Side-chain replacements in a minibinder for Pinctada C-type lectin-1

The target is C-type lectin-1 from Pinctada.

Target sequence: MFYILVFTVFVGNIYAVERVCPLGWMSHKNHCYMIVSKPTQSWFNANIQCENQNSTLAKLDSRSELEWIYQRLLARNEPVHFWIGGNRLKRFEEWRWVSDGQRIEFFDFYKTQPNQNTSLCIALWHPFKYDWADEPCTSSYGYICKI

Starting binder sequence: MSKKDLEEIEKLAAEARKILEENGANNVKAFDEIMKKVEKLTEKINSNEFTIKLQQRVHEVLEEVKKEEQ

Predicted structure:
């Protein structure tokens, strides 16, 4: 009886705890991530690339998730900025995630950002240790897809 | 923003729609062609308001075509 209970709990916990990710994707909690440094893309094309992988440009809406991503980017040691899903394309006054259209509630902009009237998209900015910068959506950067 | 500027935006939006409808809304090469046209036009007019409106309008067209393909 104890082994049956323990086995059932472990089998249930295994399936409920960790998500199986596609080959080459990183698993973190209940999500899968792909960091693409090359080829660089506009924000629009980066989003299309993620959609073609049955994913979206990353929504990063908690401190712990952001810190995990920052550690991965810093460990890669690449002088590359990365697009994420944050944008104000629908309304200039409202930052939203492309994945679900939800307003961004938690921001991690570097302290002088946002600072450009024509910059409608959010990048993780290498010189800011990947704190957020607003950037022209036509700029060509790396990108992060999330499932 | 001038009436002429608005007409330029809608002209590019119509071109973008045609390209996306012919090639698929998730075709990266097709959208790259559109964005080259966007860059050229924003350089010519060189106005923050125009650039914002044009990018918003092109994004709107992309989303409309994607919904039509579902």
């Amino acid at each position: 009886m104890f082994y049956i209970l323990v086995f059932t709990v472990f089998v249930g916990n295994i399936y409920a705890v960790e998500r199986v990710c596609p080959l080459g994707w990183m698993s973190h909690k209940n999500h899968c991530y792909m960091i693409v440094s090359k080829p660089t893309q506009s924000w629009f094309n980066a989003n299309i690339q993620c959609e073609n992988q049955n994913s979206t440009l990353a929504k990063l809406d908690s401190r712990s998730e952001l810190e995990w991503i920052y550690q991965r980017l810093l460990a890669r040691n690449e002088p590359v900025h990365f697009w994420i899903g944050g944008n104000r394309l629908k309304r200039f006054e409202e930052w939203r995630w492309v994945s679900d259209g939800q307003r961004i509630e938690f921001f991690d902009f570097y302290k002088t950002q946002p600072n450009q009237n024509t910059s409608l998209c959010i990048a993780l900015w290498h010189p800011f240790k990947y704190d957020w910068a607003d950037e022209p959506c036509t700029s060509s950067y790396g990108y992060i897809c999330k499932i | 923003m001038s009436k002429k500027d608005l007409e330029e935006i809608e002209k590019l939006a119509a071109e973008a729609r045609k390209i996306l409808e012919e090639n698929g809304a998730n075709n990266v090469k097709a959208f790259d062609e559109i964005m080259k046209k966007v860059e050229k036009l924003t350089e010519k007019i060189n106005s923050n308001e125009f650039t914002i409106k044009l990018q918003q309008r092109v994004h709107e067209v992309l989303e409309e075509v994607k919904k039509e393909e579902q």

All structures, and the effect of each replacement on binding, are inferred from computational predictions rather than measured.

Trial 1. The binder receives N to D at position 26 and Q to K at position 55, and is predicted to underperform the starting design. Originally, loop residue N26 forms a backbone hydrogen bond with target N52, and Q55 in helix 3 rests against target L120. The variant has no reliable pose, so neither new charge can be singled out. Both replacements are dropped.

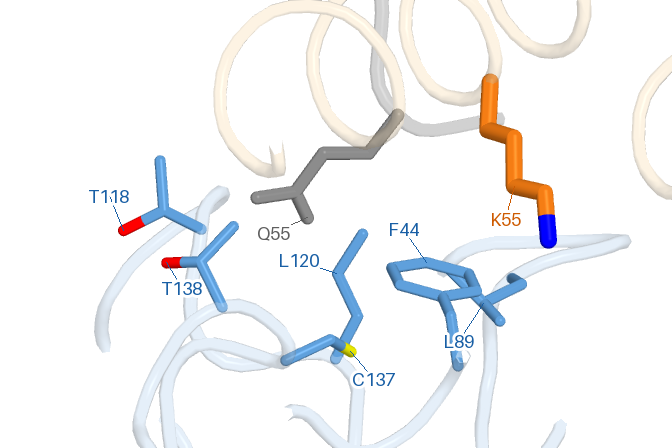
Q to K at position 55 near target F44, L89 and L120, with the old side chain gray, the new one orange and target residues blue. The close-ups each come from a single predicted structure, whose polar contacts are dashed; the text counts only contacts that most of the models share.

Trial 2. N to Q at position 26 with E to D at position 39 is expected to leave the binder about equally potent. The longer Q26 hydrogen-bonds to target E51 in place of the backbone bond to N52. In helix 2, D39 hydrogen-bonds to target T138, against which E39 was packed. These conservative replacements seem to trade comparable contacts, and the starting design stays.

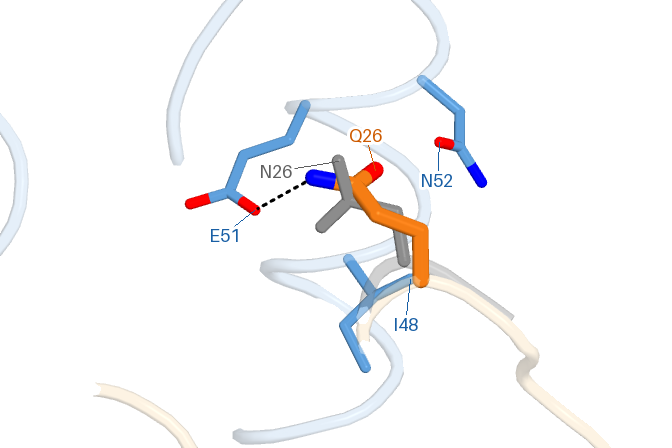
N to Q at position 26, with target I48, E51 and N52.

Trial 3. After L to W at position 62, the binder is predicted to bind more tightly. L62, in helix 3, has no persistent contact with the target, whereas W62 lies against target I48 and E51. The broad indole ring plausibly covers helix surface that leucine cannot reach. Binder N26 and D32 also gain hydrogen bonds to target E51 and N45, respectively. This becomes the best design so far.

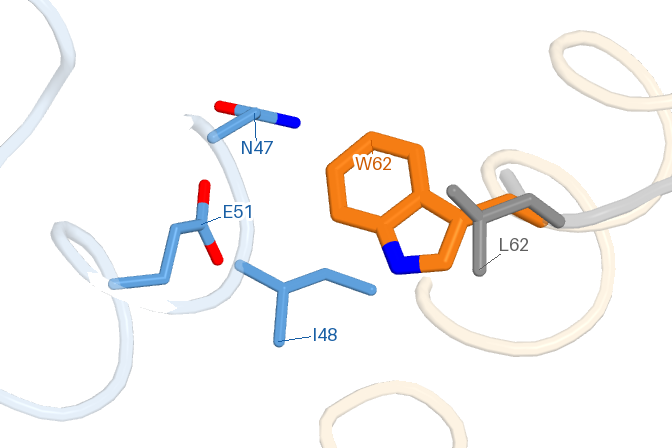
L to W at position 62, with target N47, I48 and E51.

Trial 4. The variant with E to L at position 39 and Q to K at position 55 shows a large predicted loss of affinity. Beforehand, E39 only grazes target T138, while Q55 sits against target F44 and L120. No dependable pose emerges. Both variants containing K55 fare poorly, suggesting that a charge suits these nonpolar neighbors badly, although neither tests it alone. The pair is discarded.

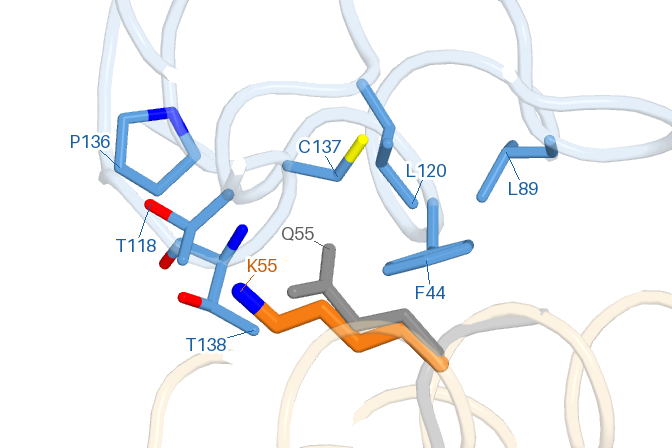
Q to K at position 55, laid onto the earlier design's pose, with target F44, L89 and L120.

Trial 5. If M to Y at position 35 and E to S at position 39 are made, the binder is expected to bind worse. Y35, in helix 2, keeps the methionine's contact with target F44 and adds S42 and T138, while S39 loses touch with the target. Elsewhere, binder N26 loses its hydrogen bonds to target E51 and N52, and V28 leaves target Q49. The bulkier ring may gain local contact by displacing the neighboring loop. Neither replacement is kept.

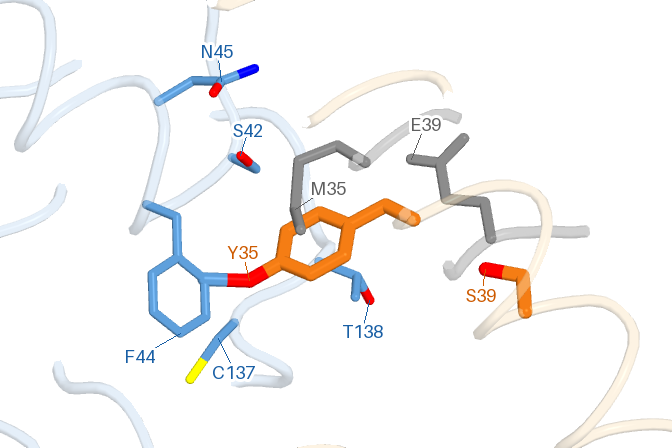
M to Y at position 35 and E to S at position 39, with target S42, F44 and T138.

Trial 6. I to L at position 52 with E to D at position 63, both in helix 3, is predicted to fall far short of the best design so far. I52 lies against target T118 and L120, and E63 brushes target K90. The variant cannot be placed with confidence, and the earlier contacts do not explain why such mild replacements cost so much. Both are dropped.

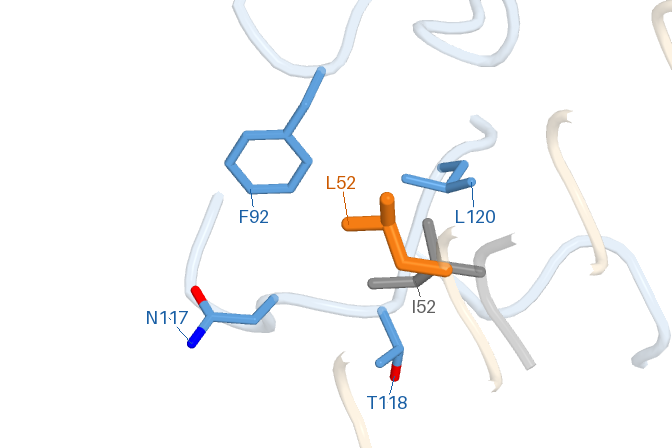
I to L at position 52, with target F92, T118 and L120.

Trial 7. I to Y at position 52 with H to F at position 59 is predicted to render the binder more potent. Y52 contacts target F92 and L120, where isoleucine touched T118 and L120. F59, also in helix 3, keeps the histidine's contacts with target W43, F44 and L89 and adds K90. Binder W62 shifts from target E51 toward F44 and N47. Both rings plausibly suit this largely nonpolar surface, though the credit cannot be divided here. Both are carried forward.

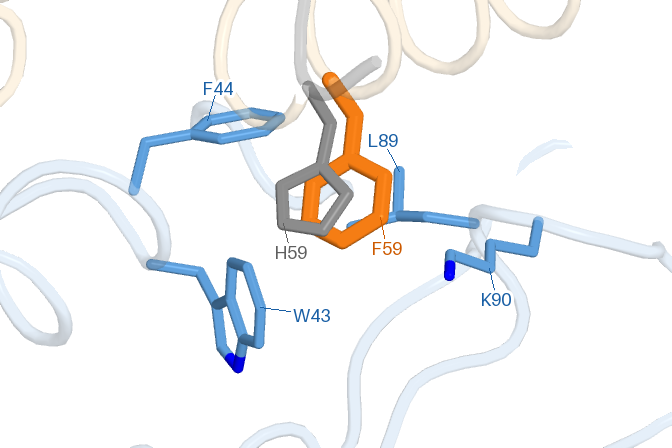
H to F at position 59, with target W43, F44, L89 and K90.

Trial 8. After A to K at position 25 and Q to R at position 55, the binder is expected to bind much more loosely. In the best design so far, loop residue A25 skims target I48, while Q55 hydrogen-bonds to the backbone of target C137 and contacts T138. The variant yields no trustworthy pose. A positive charge at position 55 again accompanies a loss, but K25 could also be responsible. Neither is retained.

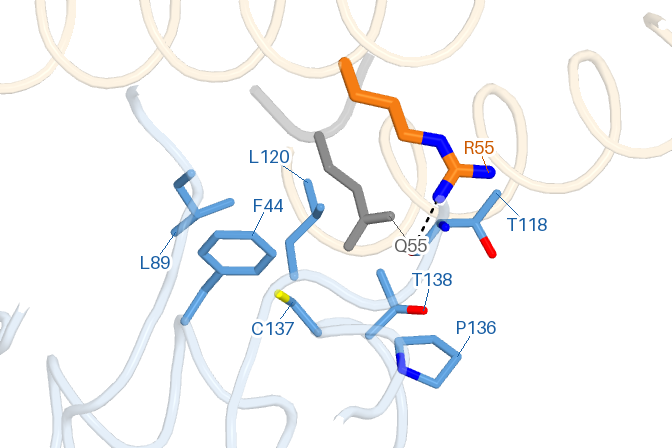
Q to R at position 55, with target F44, L120, C137 and T138.

Trial 9. The variant with E to M at position 63 has about the same predicted affinity as the best design so far. E63 forms a salt bridge with target K90, whereas M63 makes no lasting contact. The bridge therefore seems to contribute little, as is common for charge pairs exposed to water. E63 stays.

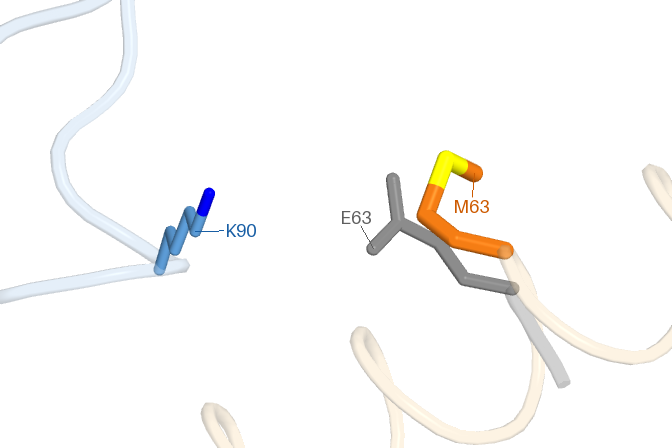
E to M at position 63, with target K90.

Trial 10. If V to L at position 28 and Q to D at position 55 are made, the binder is predicted to bind worse. L28, in helix 2, adds target I48 to the valine's contact with Q49, but binder N26 loses its own contact with I48. D55 gives up the hydrogen bond to target C137 and only grazes F44, L89, L120 and T138. A short, charged side chain may be poorly compensated for shedding water here, although L28 may share the blame. Both are dropped.

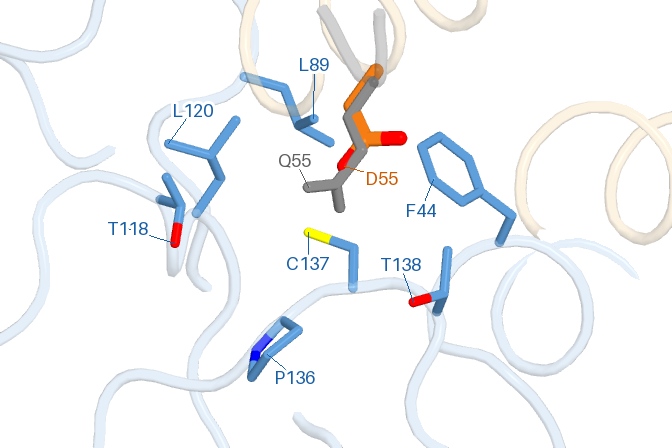
Q to D at position 55, with target F44, L89, L120 and T138.

Trial 11. V to F at position 28 with M to Y at position 35 is predicted to underperform the best design so far by a wide margin. V28 rests on target Q49 and M35 on target F44, and no credible pose remains once both are aromatic. Helix 2 may have little room for added bulk at these positions, consistent with trials 5 and 10. The pair is discarded.

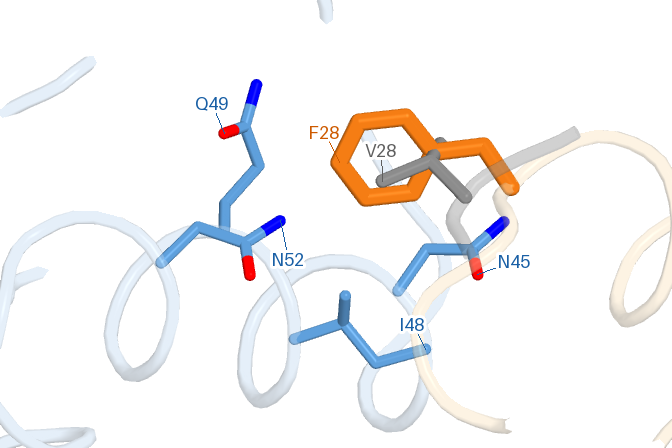
V to F at position 28, with target N45, I48 and Q49.

Trial 12. Q to P at position 55 is expected to render the binder more potent. P55 gives up the glutamine's contacts with target C137 and T138 and settles against F44. Binder Q56 gains contact with target L120, F59 reaches V98 and D32 hydrogen-bonds to N45, while W62 leaves F44 and N47. Proline usually strains a helix, but its compact, uncharged ring may fit beside F44 better than glutamine or the charged residues tried. P55 joins the best design so far.

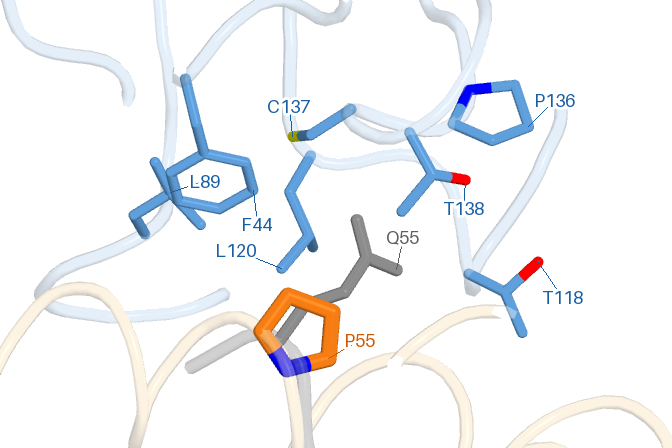
Q to P at position 55, with target F44, L120, C137 and T138.

Trial 13. After F to Y at position 31 and T to Q at position 51, the binder is predicted to bind far more loosely. F31, in helix 2, lies against target F44 and I48, and T51, in helix 3, against target T118. The variant's placement is uncertain. A hydroxyl may be unwelcome between those nonpolar residues, or glutamine may be too long beside T118. Neither replacement is kept.

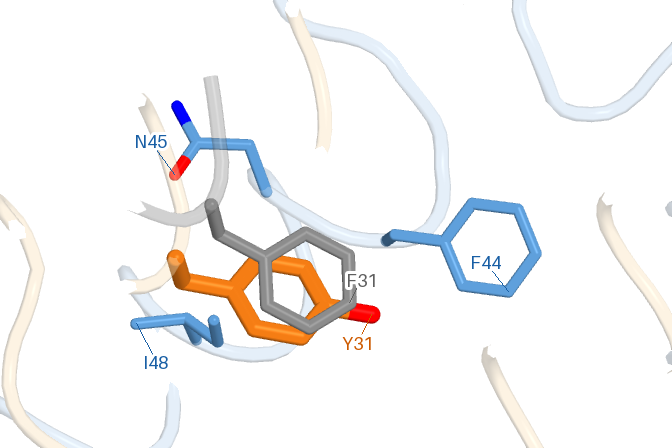
F to Y at position 31, with target F44, N45 and I48.

Trial 14. The variant with N to Y at position 48 and Q to Y at position 56, both in helix 3, shows a large predicted loss of affinity. N48 contacts target T118, while Q56 hydrogen-bonds to the backbone of target L89 and lies against L89 and L120. No reliable pose is found. Tyrosine is unlikely to reproduce the amide's hydrogen bond, and either ring could crowd the interface. Both are dropped.

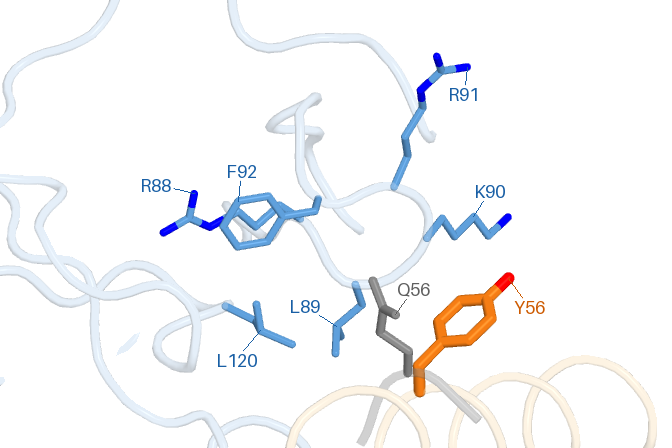
Q to Y at position 56, with target R88, L89 and L120.

Trial 15. If N to L at position 26 and F to M at position 31 are made, the binder is predicted to bind much better. L26 keeps the contact with target I48 and the backbone hydrogen bond to N52, and packs against E51 instead of hydrogen-bonding to it. M31 retains the phenylalanine's contacts with target F44 and I48 and adds N45. Binder Y52 also reaches target T118. Leucine and flexible methionine may together fit more closely around I48, though neither is tested alone. Both are carried forward.

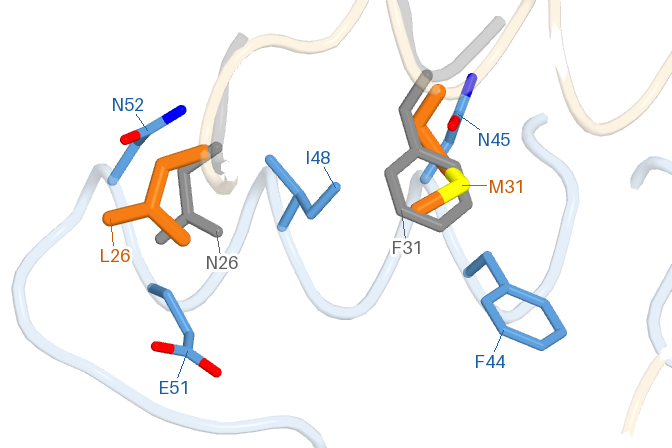
N to L at position 26 and F to M at position 31, with target F44, N45, I48, E51 and N52.

Trial 16. Y to I at position 52 is predicted to fall far below the best design so far. Y52 spans target F92, T118 and L120, and restoring the original isoleucine leaves no dependable pose. This single replacement suggests that the ring's reach now matters greatly, even though earlier designs accommodate isoleucine. Y52 stays.

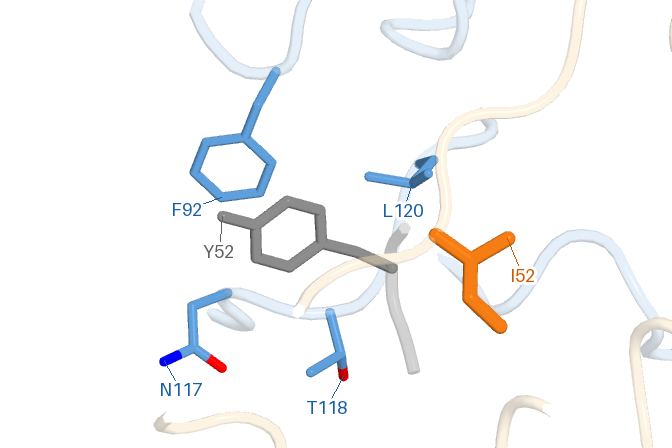
Y to I at position 52, laid onto the earlier design's pose, with target F92, T118 and L120.

The best design overall comes from trial 15 and carries L26, M31, Y52, P55, F59 and W62. It has a confidently modelled interface and is predicted to bind far better than the starting design.

Final binder sequence: MSKKDLEEIEKLAAEARKILEENGALNVKAMDEIMKKVEKLTEKINSNEFTYKLPQRVFEVWEEVKKEEQ

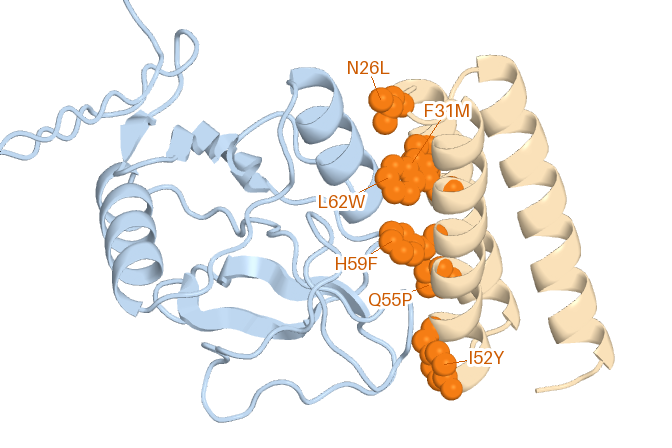
The final complex, with the target pale blue, the binder pale orange and side chains that differ from the start as orange spheres.

The predictions favor nonpolar coverage of the target helix bearing F44 and I48, and of the nearby patch formed by L89, F92 and L120. On the binder, this means aromatic rings at positions 52, 59 and 62, compact proline at 55, leucine at 26, and methionine at 31 and 35. Single replacements support Y52, P55 and W62, whereas F59, L26 and M31 are supported only in pairs. The favored design also keeps the hydrogen bonds from Q56 to the backbone of target R88 and L89 and the salt bridge from K66 to target E51, while the bridge from E63 to target K90 appears dispensable.

The predictions disfavor isoleucine at binder position 52 in the final design. Less certainly, because the evidence comes from paired replacements, they also disfavor a charge at 55, added bulk at 28 or 35, and tyrosine at 31, 48 or 56.